User: Which surface of this HNH endonuclease from Mycobacteriaceae does the minibinder cover?

Target: MNTVLYLSASGATYETDAYTPADITRLVRGHGLHSLSSSDLQFDFWFSPVLTGCQRRVNHVATELLLATTGFTPKDVPMLRGAVVVATHDGDGDLDGLSWQQLDALVARHRAVSKRDRKALRRRIARDARRHPVMDPAITPQAGRPHAPA

Starting binder: MKEEVVEIIMEAAERAAEFLDDELKERELKKVEQNLKFFLENGDDAMADEVEIVKLIAAQFAIILASTGNPEEAKKIVKEAMEELKEKEKEQ

Co-folded model of the target and the binder:
């Protein structure tokens, strides 16, 4: 078992298995793969740097967790988009699964984020969404509709 | 123009990586190179995201250098690269 933490763009959290970067690529469903590390270098946040359409939705849980585990401020933390996988690495730098203690630490760090910081980050995410609207398939004009009102 | 941005970021990454052990240096520089090549290959539709990917790369090196006891050098390298990128954006 090689447990990683899957954070969906909708805010759902799941434990799942991943053994290789290719497994992570399948989980994040994008092109290319990038990671950012927590400040103690124990946690690696994996995501696709290239996403299309509605996949570019900001992952608020993952971004809050990145905020909680780094020295960034709510205004400076990189906004993670799409599905995000949190893992660790072994002494050789190879992908490794999270221990129980590491999972508990991530939950504790996330819960410790202040209400002020959460609110500031939410406002930033909302502003991003207004400036970069995502074309939702349910909202995108369908072939049989003559004129969408907007 | 994308090529100039790639050069700026690769130079900053190489300078940051000089503070790392050989294995970590190779791993992190390979990530940077792969991400930048991907941006070059994906055309103009990825241009709006180019600055964000550059910021992600800079963020990773800032985290790594701070954790290795070089937080001031990390901030300097990242700040200089971001300033140079901003100057290139204004020239266009």
């Amino acid at each position: 078992m090689n447990t990683v933490l899957y954070l969906s763009a909708s805010g759902a959290t799941y434990e799942t298995d991943a053994y290789t970067p290719a497994d992570i690529t399948r989980l994040v469903r994008g092109h290319g793969l990038h990671s950012l590390s927590s400040s103690d270098l124990q946690f690696d946040f994996w995501f696709s740097p290239v996403l299309t359409g509605c996949q570019r939705r900001v992952n608020h849980v993952a971004t809050e967790l990145l905020l909680a585990t780094t020295g960034f401020t709510p205004k400076d933390v990189p906004m993670l988009r799409g599905a995000v996988v949190v893992a660790t690495h072994d002494g050789d730098g190879d992908l490794d699964g999270l221990s129980w203690q590491q999972l508990d630490a991530l939950v504790a760090r996330h819960r410790a984020v202040s209400k002020r910081d959460r609110k500031a980050l939410r406002r930033r995410i909302a502003r991003d969404a207004r400036r970069h609207p995502v074309m939702d398939p349910a909202i995108t004009p369908q072939a049989g509709r003559p004129h969408a009102p907007a | 123009m994308k090529e100039e941005v790639v050069e700026i970021i690769m130079e900053a990454a190489e300078r940051a990586a000089e503070f790392l052990d050989d294995e970590l240096k190779e791993r992190e520089l390979k990530k940077v190179e792969q991400n930048l090549k991907f941006f070059l290959e994906n055309g103009d539709d990825a241009m709006a995201d180019e600055v964000e990917i550059v910021k992600l790369i800079a963020a990773q090196f800032a985290i790594i250098l701070a954790s290795t006891g070089n937080p001031e050098e990390a901030k300097k390298i990242v700040k200089e690269a971001m300033e140079e990128l901003k100057e290139k954006e204004k020239e266009q």

Expert: It covers the target strand running from His34 to Ser37, nearby Phe47, and loops carrying His31, Thr70, Phe72 and Gly93. The binder's second helix hydrogen-bonds to the strand through Lys31 and Asn35, while its third helix sets Leu56, Ala59 and Ile63 against the phenylalanines. Every complex here is a computed model, and every effect on binding is predicted rather than measured.

User: Call the best design so far the template. What do the replacements F38Y, E52Y and I57F do to it in the first round?

Expert: They are expected to help greatly, and this becomes the template. Binder Glu52 has no stable partner, whereas Tyr52 lies against target Pro49 and Arg81 and hydrogen-bonds to the Met79 backbone. Phe57 rests on target His34, which isoleucine only grazes, and position 38 shifts from target His31 to Leu33. Elsewhere, binder Ile64 gains target Leu41 and binder Gln60 loses its packing with Leu36. Broad aromatic rings plausibly cover this surface better, though no single replacement can take the credit.

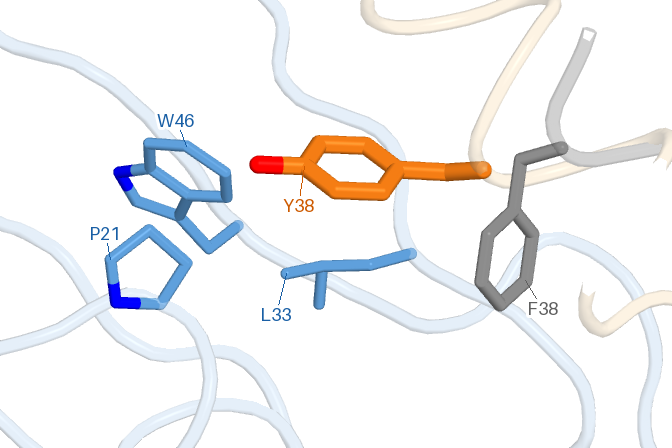
F38Y, with the old binder laid onto the new pose, the old side chain gray, the new one orange, and target Pro21, Leu33 and Trp46 blue. These views use one predicted model apiece and draw its polar contacts as dashes; only those that persist from model to model count as bonds in the text.

User: What about L56G with S67E?

Expert: This pair is expected to hurt badly, so the template stays. In the third helix, Leu56 nestles among target His34, Phe47 and Pro49, and Ser67 hydrogen-bonds to the target's Ser39 backbone. The variant cannot be placed reliably, so its contacts are unknown. Glycine probably empties a hydrophobic site and loosens the helix, while glutamate may forfeit the hydrogen bond.

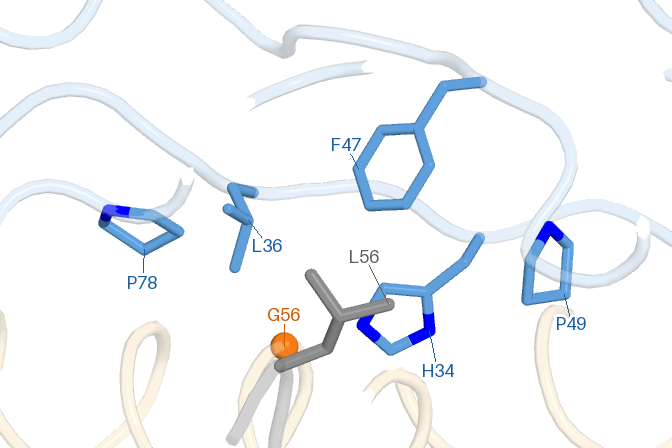
L56G among target His34, Leu36, Phe47, Pro49 and Pro78.

User: How do R27Q and A59V fare?

Expert: They are expected to hurt severely and are dropped. Arg27, in the second helix, only brushes target Gly91, but Ala59 sits against target Phe72 and Pro78. No dependable complex emerges. Branched valine may be too bulky for that spot, though its effect is not isolated.

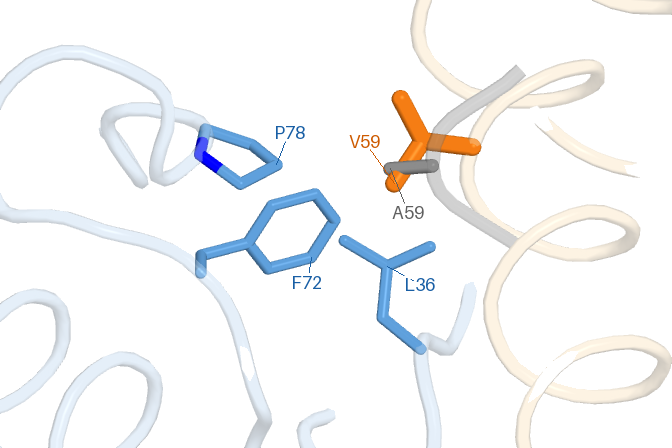
A59V beside target Leu36, Phe72 and Pro78.

User: And I53K with F57N?

Expert: Together they are expected to hurt a great deal, and neither is kept. Binder Ile53 lightly touches target Pro49 and Val50, and Phe57 covers target His34. The new arrangement is uncertain, but trading two hydrophobic side chains for polar ones could uncover the histidine or weaken the binder's own core.

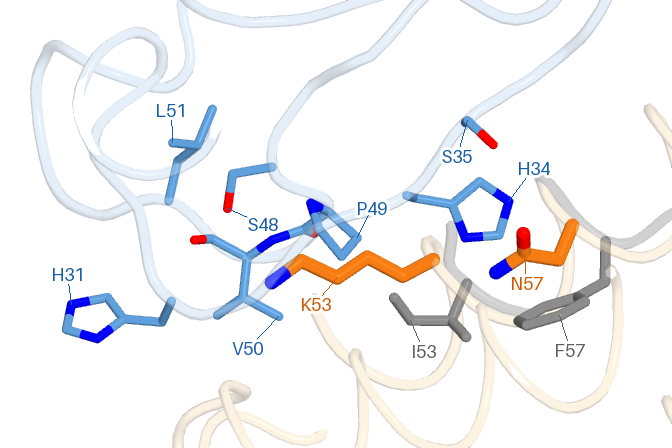
I53K and F57N laid onto the earlier pose, near target His34, Pro49 and Val50.

User: What happens with R27F and M47L?

Expert: These are expected to help, and both enter the template. Where arginine hardly reaches the target, Phe27 meets its Ser37, Leu41 and His89. In the binder's loop, Leu47 contacts target His31 and Thr52, whereas methionine has no lasting partner. Binder Lys31 also gains a salt bridge to target Asp44. The added packing seems to outweigh losses along the third helix, where Ile64 leaves target Leu41, Ser67 loses its hydrogen bond, and Ile63 trades target Ser37 for Ser39.

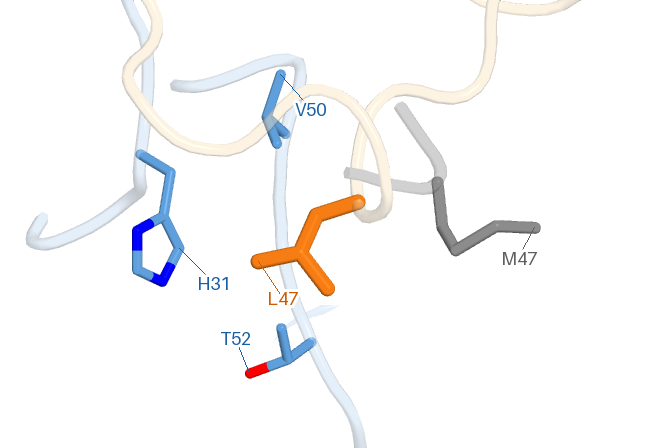
M47L near target His31, Val50 and Thr52, with the old binder laid onto the new pose.

User: What do Y38M and Y52V do?

Expert: They are expected to hurt sharply, so both tyrosines stay. Binder Tyr38 leans on target Leu33 and Trp46, while Tyr52 engages target Pro49, Met79 and Arg81. The variant has no trustworthy placement. Both rings disappear, and valine's side chain cannot hydrogen-bond, which may account for the result.

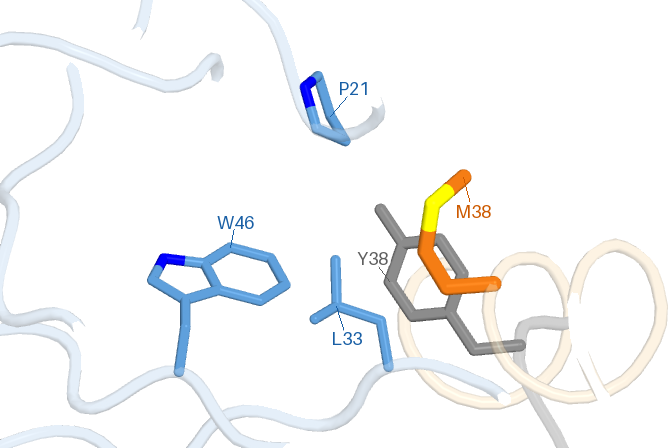
Y38M with target Pro21, Leu33 and Trp46.

User: How about A62H and I63F?

Expert: This round is expected to hurt heavily and is set aside. Binder Ala62 and Ile63 both meet target Phe72, with Ile63 also reaching target Ser39 and Thr70. How the variant would sit is unresolved, but two larger rings may crowd a patch where the helix already lies close.

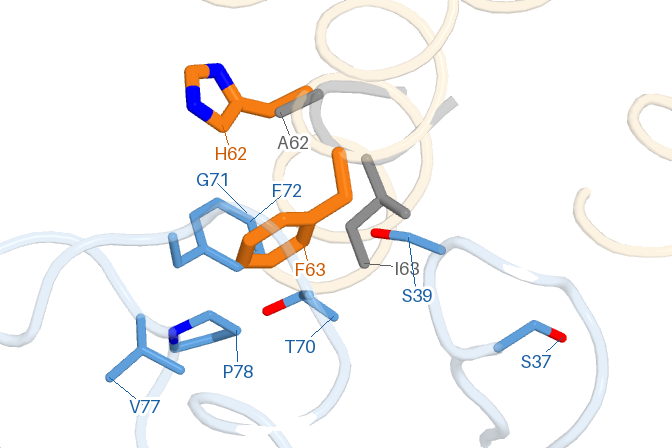
A62H and I63F laid onto the earlier pose, near target Ser39, Thr70 and Phe72.

User: And K31Q with G43P?

Expert: The pair is expected to help, giving a new template. Gln31 keeps lysine's hydrogen bonds to target Ser35 and Ser37 but gives up the Asp44 salt bridge. In the binder's loop, Pro43 loses glycine's faint contact with target His31. Meanwhile, binder Lys30 forms a salt bridge with target Asp94, binder Gln34 settles on Trp46, and binder Tyr38 moves from Leu33 and Trp46 to His31. The benefit could come from this rearrangement or from proline stiffening the loop.

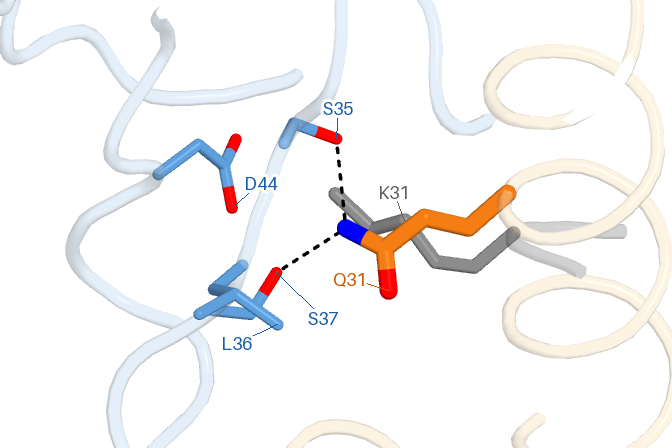
K31Q facing target Ser35, Leu36, Ser37 and Asp44.

User: What comes of E33R, A62K and S67E?

Expert: The combination is expected to hurt greatly, leaving the template unchanged. Binder Glu33 has no regular target partner, Ala62 adjoins target Phe72, and Ser67 now just skims target Ser39. With no reliable complex, one guess is that long, charged lysine suits the phenylalanine poorly.

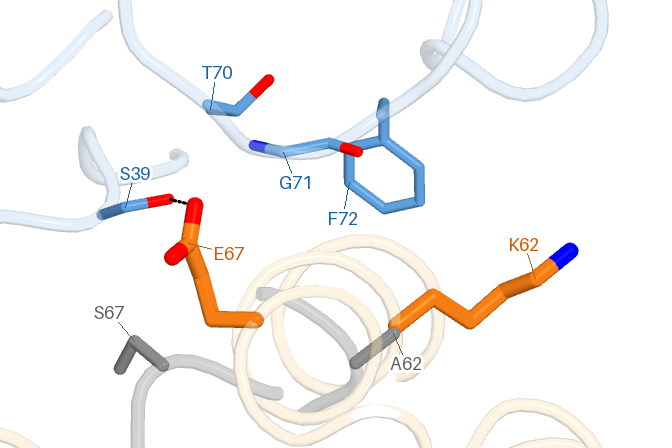
S67E and A62K near target Ser39, Thr70, Gly71 and Phe72.

User: What about Q31K with L56A?

Expert: They are expected to hurt badly and are not adopted. Gln31 bonds to target Ser35 and Ser37, and Leu56 fills the space by target His34, Phe47 and Pro49. The variant's contacts cannot be assigned. Since earlier templates accommodate Lys31, shortening the leucine is the likelier cause.

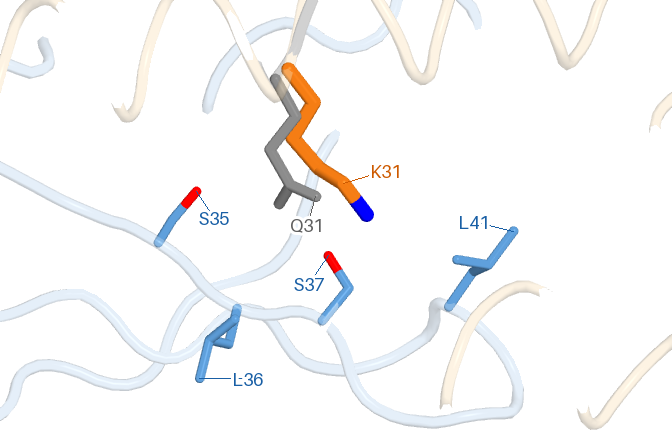
Q31K laid onto the earlier pose, with target Ser35, Leu36, Ser37 and Leu41.

User: And Q31K with E50I and I53T?

Expert: This set is also expected to hurt by a wide margin, so the template holds. Lys31 regains target Asp44 and keeps the bond to Ser35, but lacks the one to Ser37. Binder position 50 has no persistent contact either way, and Thr53 loses isoleucine's light touch on target Pro49 and Val50. Binder Asp49 gains a salt bridge to target Arg56, while binder Gln34 and Ile63 come off target Trp46 and Ser39, respectively. Extra salt bridges thus do not guarantee a better prediction, and these modest shifts do not fully explain so large a drop.

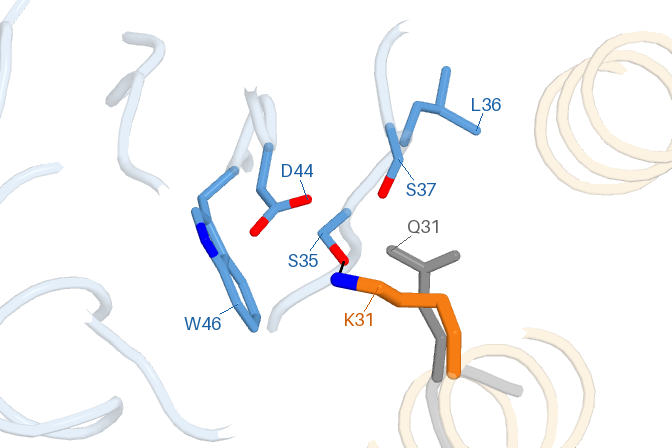
Q31K beside target Ser35, Ser37, Asp44 and Trp46.

User: How does A48E with L56A turn out?

Expert: It is expected to hurt severely and is discarded. Ala48, in the binder's loop, only grazes target Val50, whereas Leu56 is well seated against target His34, Phe47 and Pro49. No convincing binding mode appears. Alanine probably leaves a gap, though the added charge may contribute.

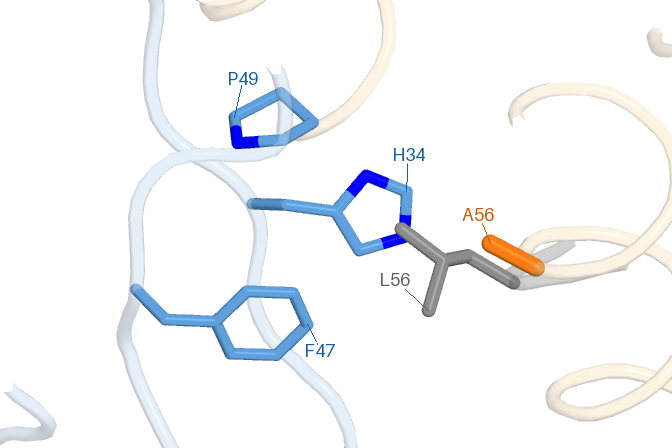
L56A laid onto the earlier pose, against target His34, Phe47 and Pro49.

User: What do F57N and Q60I bring?

Expert: They are expected to hurt a great deal, and neither carries forward. Binder Phe57 lies on target His34, and Gln60 is in marginal contact with target Leu36. The variant's position is unclear. Losing the ring may matter, as may putting a branched hydrophobic residue where glutamine, in the starting design, hydrogen-bonds to target Ser37.

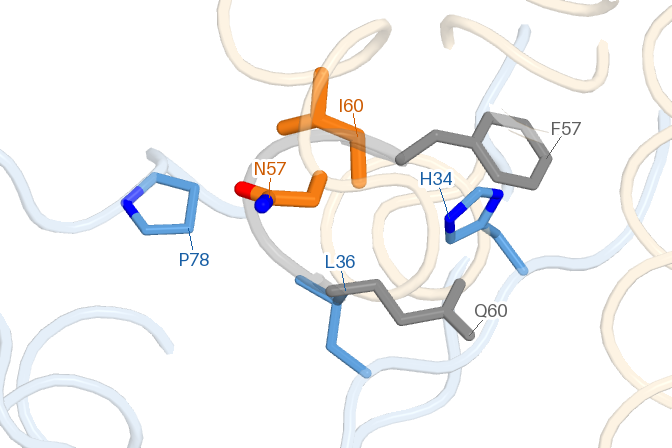
F57N and Q60I laid onto the earlier pose, near target His34, Leu36 and Pro78.

User: What about D45S and Q60W?

Expert: These replacements are expected to hurt strongly, so the template stands. Binder Asp45 skims target His31 and Val50, and Gln60 skims target Leu36. Such slight contacts explain little, and the variant yields no credible complex. Tryptophan may simply be too large there.

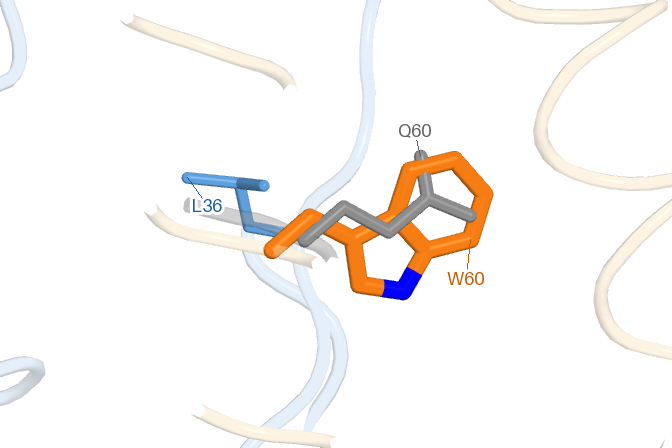
Q60W laid onto the earlier pose, beside target Leu36.

User: And N35D with A62K?

Expert: Jointly they are expected to hurt heavily and are left out. Binder Asn35 rests on target His34 and hydrogen-bonds to both it and the Ser35 backbone, while Ala62 meets target Phe72. The new contacts are undetermined. Aspartate lacks asparagine's hydrogen-donating amide and lysine adds bulk and charge, so either could be responsible.

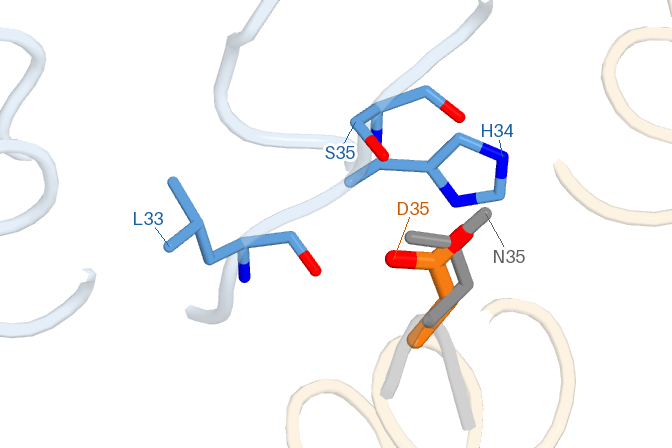
N35D laid onto the earlier pose, with target Leu33, His34 and Ser35.

User: How do L24Y, A48E and L56A fare?

Expert: They are expected to hurt greatly, and the template is retained. Binder Leu24 and Ala48 only brush target Leu41 and Val50, respectively, and the variant finds no reliable fit. Losing Leu56 from the target's His34, Phe47 and Pro49 patch is again the suspect: every round that shrinks it fares badly, although none changes it alone.

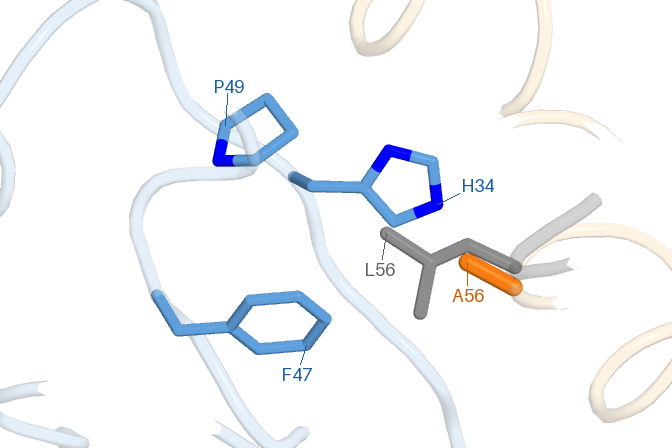
L56A laid onto the earlier pose, amid target His34, Phe47 and Pro49.

User: Which design is best overall?

Expert: The template carrying R27F, K31Q, F38Y, G43P, M47L, E52Y and I57F is predicted to be a far better binder than the start, with a confidently modelled interface.

Final binder: MKEEVVEIIMEAAERAAEFLDDELKEFELKQVEQNLKYFLENPDDALADEVYIVKLFAAQFAIILASTGNPEEAKKIVKEAMEELKEKEKEQ

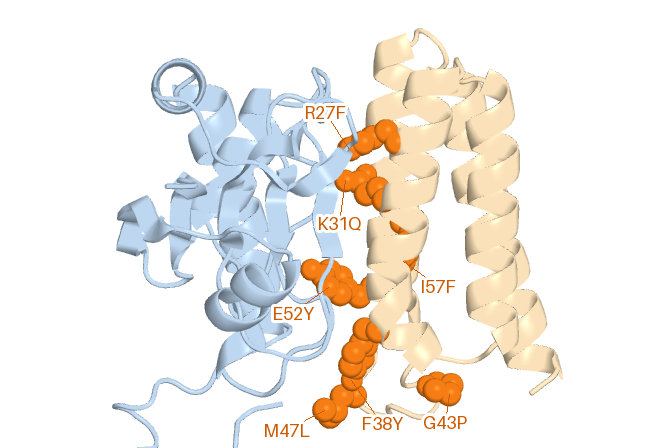
The whole final complex, with the target pale blue, the binder pale orange, and side chains that differ from the start as orange spheres.

User: What does this target want from a binder?

Expert: The predictions favor a largely hydrophobic face on the third helix: Leu56 against target His34, Phe47 and Pro49, an aromatic Phe57 on His34, and Tyr52 reaching target Arg81 and the Met79 backbone. Around target Phe72, they favor small alanines at 59 and 62 alongside aliphatic Ile63.

On the second helix, they favor neutral amides at 31 and 35 to hydrogen-bond with the target strand, and Lys30 to pair with target Asp94. Packing surrounds these bonds, with Phe27 on target His89, Tyr38 on target His31 and Gly32, Phe39 on target Pro49 and Val50, and the loop's Leu47 on target Thr52.

They disfavor designs that shrink Leu56, strip the rings from 38, 52 or 57, enlarge 59, 62 or 63, make 60 hydrophobic, or put a charge at 35. Because the replacements all come in groups, each preference at a single position remains an inference.